# Tuning a nanobody against the exodeoxyribonuclease 7 small subunit

The starting design was a 126-residue nanobody with no reliably predicted position on its target, the small subunit of exodeoxyribonuclease 7 from Alphaproteobacteria. All structures and effects on binding described here were computed by a structure prediction model, and none was measured in a laboratory.

Target sequence: MTTTLSFEDAMKRLEEIVQFLERGNIPLEEAVQAYEEGMILKQFCLEKLEHAQLRIEKVAGVPKKEPESVE

Starting nanobody: QVQLQESGGGLVQAGGSLTLSCAVSGLTFSINTMGWFRQAPGKEREFVAAIRWSDGDTYYTDSVKGRFTISRDNAKNTVFLQMNSLKPEDTAVYYCAASRVITPGLLAYEGAIAYWGQGTQVTVSS

Predicted starting complex, target first:
């Protein structure tokens, strides 16, 4: 078993935290702690996705985009 | 507002033992987990071990299981790393780390670390 946090393990734990927070009647302290851990897991997952997207763009080249004025 | 101070590093022969200490001071009420990382010359810093302050639950990287033990002394606000059966590969700067997360295994992600110590050198000679 690797000692590095994997993207898949982080996503699974994030899903568990979301389900926990969606329950009713959770003590405030437990909810705050779960939310804080969820934010850390989200940051980790976003960093992994950004790194993976940069690798895909490098392999496939930079996609051409048409000019748009969308916000 | 949290300060971590490592001590106990030094030179030791392979097969020997060493105990690192990390004294914690400042506004510690939000610190739930503590851990140790290490950085060998020319390598990325890597997770070693973590402990939950409240109940002492622990998590270890595979390469140190059975040889290293993380512990804490709540009365002294101190975390320890007992290192036994030391190998030359254990040579590194060891860093104490503190986190607001409650799950020890999450300390394997450096983004979870709120505070770092200054580091203490451990050198294992063959």
């Amino acid at each position: 078993m690797t000692t590095t946090l994997s993207f898949e393990d982080a996503m699974k734990r994030l899903e568990e935290i979301v389900q926990f927070l969606e329950r009713g009647n959770i003590p405030l302290e437990e909810a705050v702690q779960a939310y804080e851990e969820g934010m850390i897991l989200k940051q980790f997952c976003l960093e992994k996705l950004e790194h993976a997207q940069l690798r895909i763009e490098k392999v496939a080249g930079v996609p051409k985009k048409e000019p748009e004025s969308v916000e | 507002q949290v300060q971590l101070q490592e001590s106990g590093g030094g030179l030791v022969q392979a097969g020997g033992s060493l105990t690192l200490s990390c004294a914690v001071s400042g506004l510690t009420f939000s610190i739930n987990t503590m851990g140790w990382f290490r950085q060998a010359p020319g390598k990325e810093r890597e997770f070693v071990a973590a402990i939950r302050w409240s109940d002492g639950d622990t998590y270890y990287t595979d390469s140190v299981k059975g040889r290293f033990t993380i512990s804490r002394d709540n009365a002294k606000n101190t975390v320890f790393l007992q290192m036994n059966s030391l190998k030359p590969e254990d040579t590194a700067v060891y860093y104490c780390a503190a986190s607001r997360v409650i799950t020890p295994g999450l300390l394997a992600y450096e983004g979870a670390i709120a505070y770092w110590g200054q580091g203490t050198q451990v050198t294992v000679s063959s």

Each trial applied one or more swaps to the baseline, the best design up to that point. Residues are numbered sequentially along each chain, not by an antibody scheme.

## Trial 1: A108L

Enlarging the binder's Ala108, in CDR3, to leucine gave a predicted loss. Neither version could be placed reliably on the target, so contacts offered no explanation.

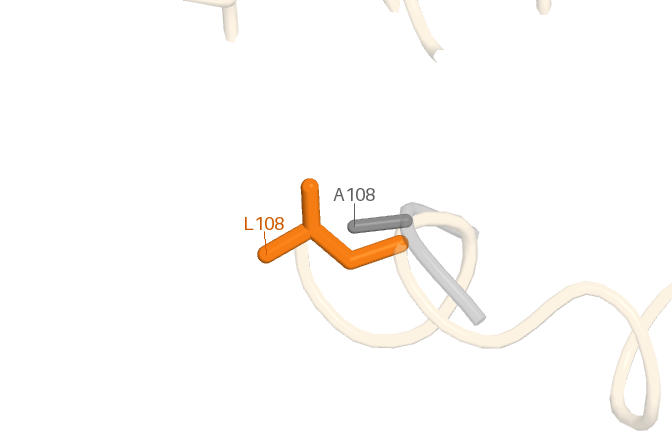
A108L, with the old binder laid onto the new pose, the old side chain gray and the new orange; target residues, blue in other close-ups, are too distant to draw. Only one of the repeated predictions is pictured each time, with dashes for its possible hydrogen bonds; the text counts only contacts that most of the models share.

## Trial 2: Y109L

Trading the aromatic Tyr109 of CDR3 for leucine was computed to be unfavorable. The swap removed a ring and a hydroxyl, but both poses were too uncertain to show what either group had contributed.

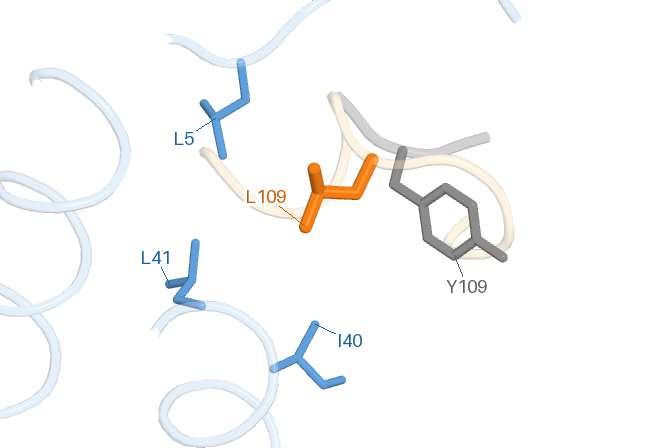
Y109L, with the old binder laid onto the new pose, near target Leu5, Ile40 and Leu41.

## Trial 3: P104I

With isoleucine in place of CDR3's Pro104, predicted affinity rose, and the swap entered the baseline. The nanobody now took a credible pose, although Ile104 made no consistent contact with the target. Proline restricts the backbone, so removing it may have let the loop adopt a more suitable shape.

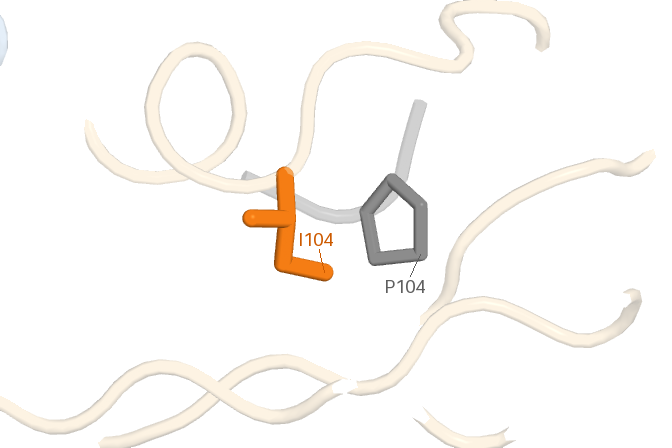
P104I, with no target residue near enough to draw.

## Trial 4: L106M

The CDR3 swap L106M brought a large predicted loss. Leu106 had nestled against the target's hydrophobic Leu5, Ile40 and Leu41, whereas with methionine the pose became uncertain. Methionine is also nonpolar, which suggests that this patch favored leucine's compact, branched shape.

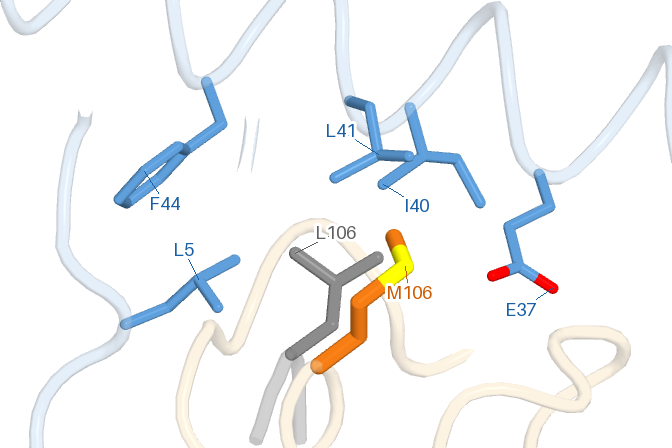
L106M among target Leu5, Glu37, Ile40, Leu41 and Phe44.

## Trial 5: I102K

Replacing Ile102 in CDR3 with lysine was predicted to be helpful, and the swap was kept. Both residues lay against target Gln33 and made a backbone hydrogen bond to target Glu37, so the contacts did not explain the gain. The added positive charge may have complemented this acidic stretch of helix.

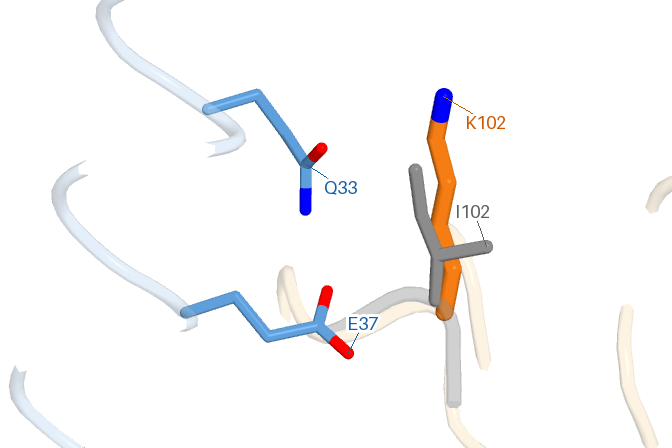
I102K beside target Gln33 and Glu37.

## Trial 6: A108L

Tried again on the updated baseline, A108L was computed to be strongly unfavorable. The binder's Ala108 had only grazed target Thr4, and leucine left the nanobody without a dependable pose. The loop, as it then sat, may have lacked room for the larger side chain.

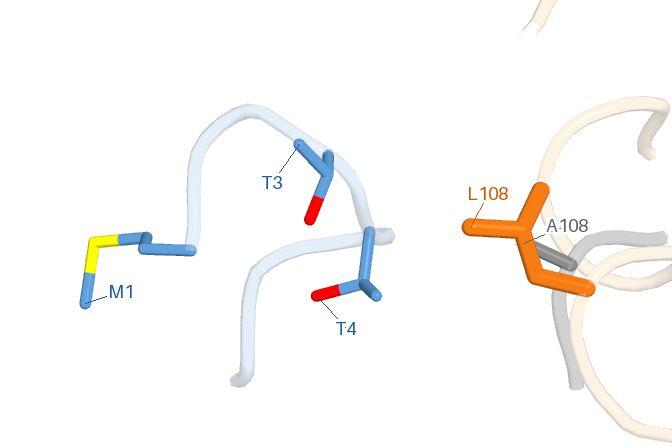
A108L near target Met1, Thr3 and Thr4.

## Trial 7: N32Y, T103W and A108L

N32Y in CDR1, together with T103W and A108L in CDR3, produced a predicted gain, and all three joined the baseline.

The binder's Tyr32 rested against target Gln33, which Asn32 had only brushed. Trp103 gave up threonine's side-chain hydrogen bonds to target Arg13 and Glu37, kept the backbone bond to Glu37, and spread its broad ring across target Leu5, Asp9, Arg13 and Leu41. Leu108 lay along Thr3, Thr4 and Leu5 in the target's N-terminal loop. Meanwhile, the binder's Leu106 left target Leu5 and Phe44 and met Glu37.

No single swap could take the credit. Since A108L alone had been predicted to be harmful, its companions may have adjusted the interface so that leucine fitted.

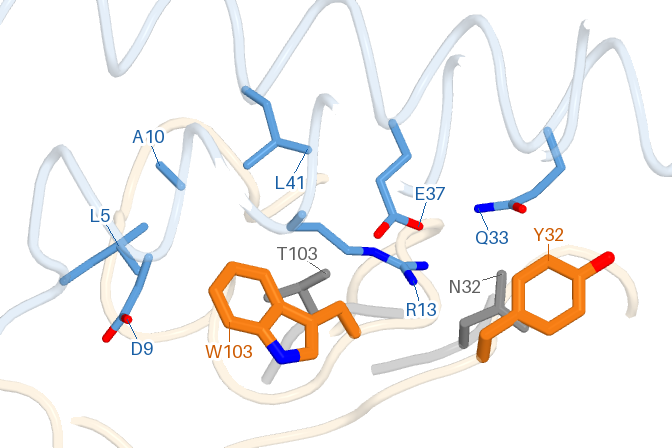
T103W and N32Y with target Leu5, Asp9, Arg13, Gln33, Glu37 and Leu41.

## Trial 8: L108I

When the binder's Leu108 became isoleucine, predicted affinity fell. Ile108 still reached target Thr3 but not Thr4 or Leu5, and binder Leu106 lost touch with target Glu37. These isomers differ in where they branch, so shape probably mattered more than size.

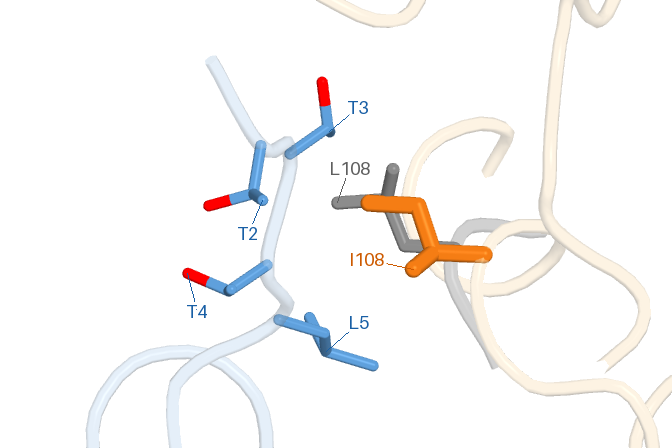
L108I beside target Thr2, Thr3, Thr4 and Leu5.

## Trial 9: L108Y

Tyrosine at the same CDR3 position was predicted to be harmful. It held on to target Thr3 and Thr4 but missed Leu5, perhaps because a flat ring fitted that loop less well. Elsewhere, binder Tyr32 parted from target Gln33, while binder Arg100 gained contact with Gln33 and a salt bridge to target Glu36, evidently without making up the difference.

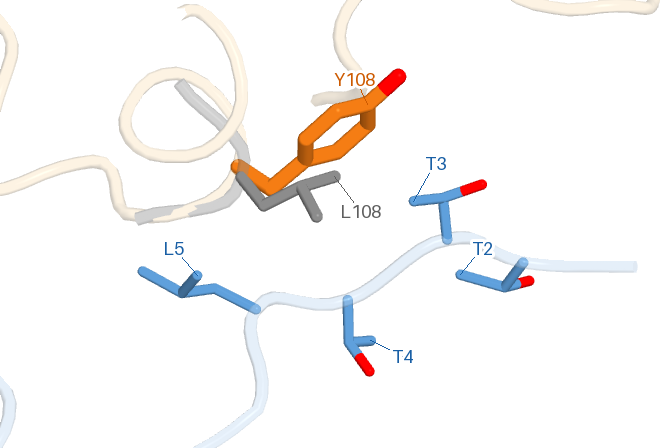
L108Y beside target Thr2, Thr3, Thr4 and Leu5.

## Trial 10: F29Y

The CDR1 swap F29Y left predicted affinity about the same, and the baseline kept phenylalanine. Either ring only skimmed target Glu29, so the extra hydroxyl apparently had little to do at this edge of the interface.

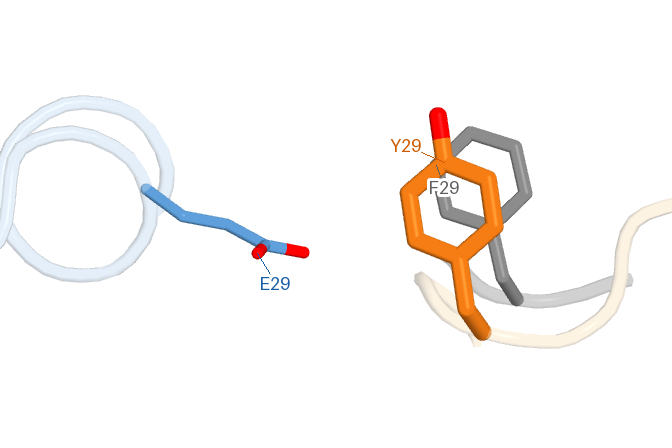
F29Y near target Glu29.

## Trial 11: L108H

Putting histidine in place of the binder's Leu108 caused a large predicted loss. His108 touched target Thr3 and Thr4 and added a hydrogen bond to the Thr3 backbone, but it lost Leu5, and binder Leu106 drew away from target Glu37. The new polar bond seemed a poor exchange for hydrophobic contact.

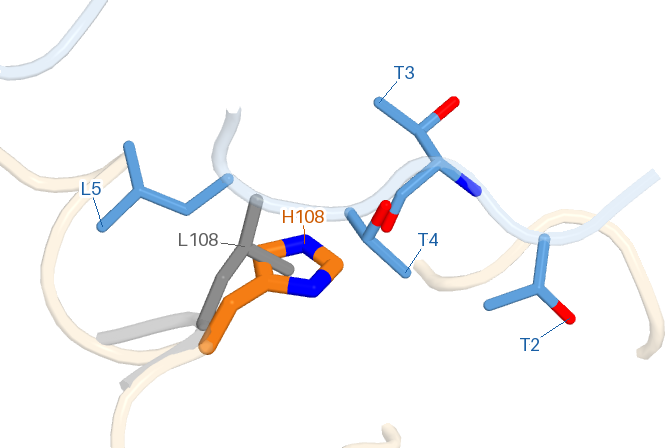
L108H beside target Thr2, Thr3, Thr4 and Leu5.

## Trial 12: V101R

With arginine replacing Val101 in CDR3, predicted affinity fell sharply. Arg101 retained valine's contact with target Glu37 and formed a salt bridge to Glu36, but the nanobody sat differently. Accommodating the long side chain may have cost more than the charge pairing returned.

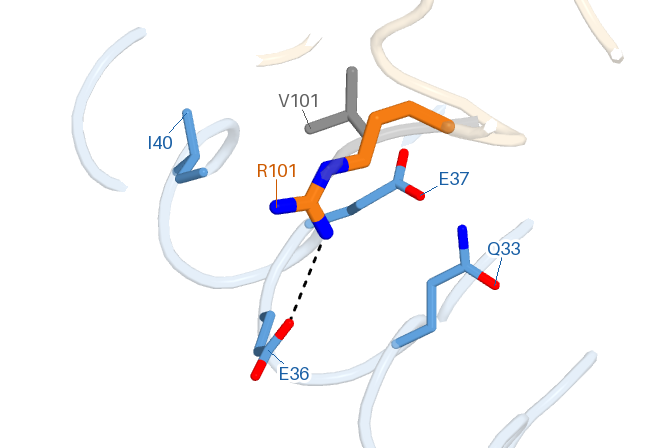
V101R with target Gln33, Glu36, Glu37 and Ile40.

## Trial 13: L108M

The CDR3 swap L108M was computed to be unfavorable. Methionine preserved the contacts with target Thr3, Thr4 and Leu5 and also reached Met1, while binder Arg100 gained a salt bridge to target Glu36. The contacts did not account for the loss, though ordering a more flexible side chain may have carried a cost.

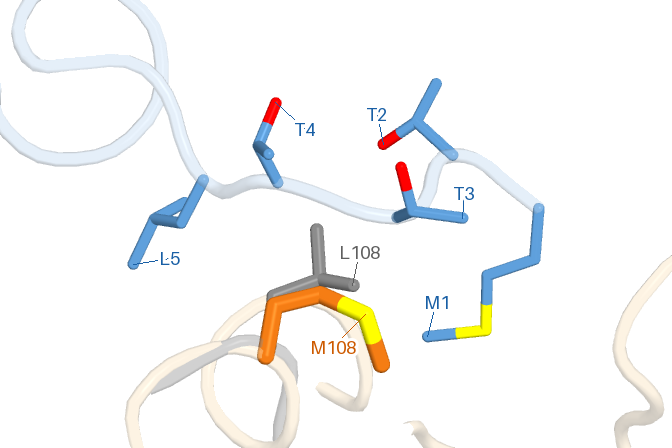
L108M alongside target Met1 through Leu5.

## Trial 14: G111Y

Changing Gly111 in CDR3 to tyrosine was predicted to be very harmful. Glycine had made only glancing contact with target Ile40, and with tyrosine no trustworthy pose emerged. The ring may have crowded the target helix or distorted the binder's loop.

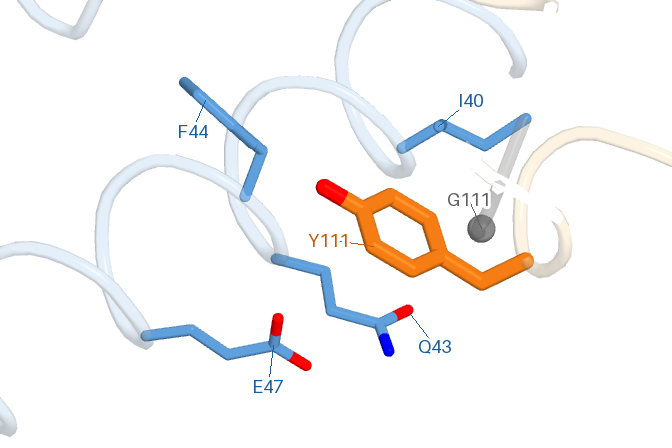
G111Y near target Ile40, Gln43, Phe44 and Glu47.

## Trial 15: G111L

Leucine at binder position 111 led to a large predicted loss. Where glycine had sat lightly beside target Ile40, the pose again became unreliable. That both an aromatic and an aliphatic residue did this suggested a need for glycine's small size or backbone freedom.

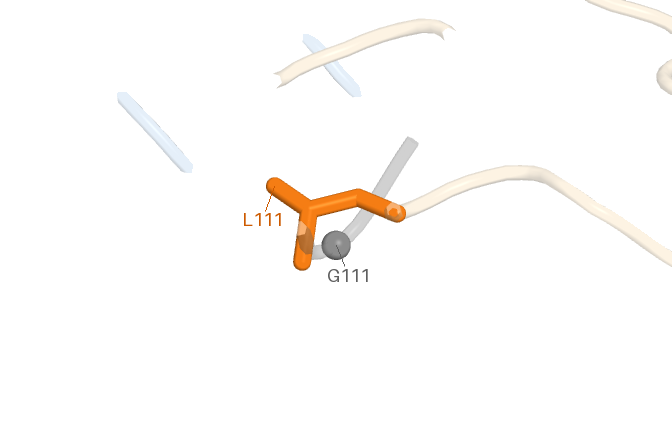
G111L, with no target residue near enough to draw.

## Trial 16: L108F

Swapping the binder's Leu108 for phenylalanine was computed to be highly unfavorable. Leucine's fit along target Thr3, Thr4 and Leu5 gave way to an uncertain pose. Hydrophobicity alone was apparently not enough here, though the contacts did not show why phenylalanine fared worse than tyrosine.

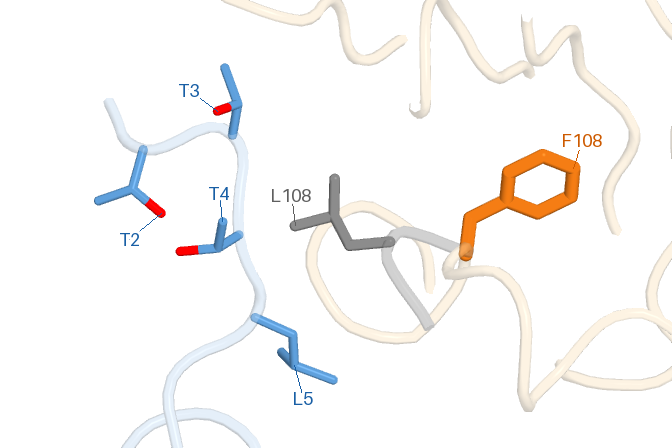
L108F, laid onto the earlier design's pose, beside target Thr2, Thr3, Thr4 and Leu5.

## The final design and what the target favored

The best design was the baseline set in trial 7, carrying N32Y, I102K, T103W, P104I and A108L. It showed a large predicted gain over the start, and its interface was modelled with moderate confidence.

Final nanobody: QVQLQESGGGLVQAGGSLTLSCAVSGLTFSIYTMGWFRQAPGKEREFVAAIRWSDGDTYYTDSVKGRFTISRDNAKNTVFLQMNSLKPEDTAVYYCAASRVKWIGLLLYEGAIAYWGQGTQVTVSS

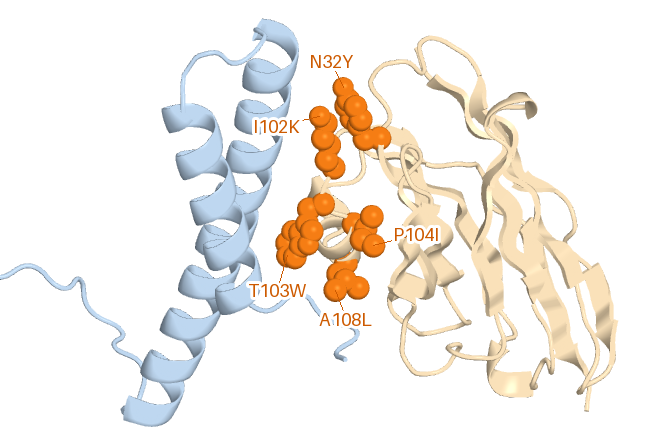
The whole final complex, with the target pale blue, the binder pale orange and side chains that differ from the start as orange spheres.

CDR3 carried most of the interface. Its residues 100 to 103 followed target Gln33 and Glu37, held by backbone hydrogen bonds. Binder Trp103, Leu106, Leu108 and Tyr109 together covered the target's hydrophobic Leu5, Ile40, Leu41 and Phe44, and Tyr109 also hydrogen-bonded to target Glu47. Outside CDR3, binder Tyr32 met target Gln33, Tyr59 in CDR2 bonded to the backbone of target Thr2, and framework Thr61 and Asp62 leaned on target Thr3.

The predictions favored a binder with leucine at 106, lysine at 102, isoleucine over proline at 104, and Tyr32, Trp103 and Leu108 as a set. They argued against methionine at 106, arginine at 101, bulk at Gly111 and, on the uncertain starting design, leucine at 109. Once Leu108 was in place, they preferred it to every alternative tried. Above all, they favored keeping a closely matched nonpolar fit over adding a hydrogen bond or salt bridge that disturbed it.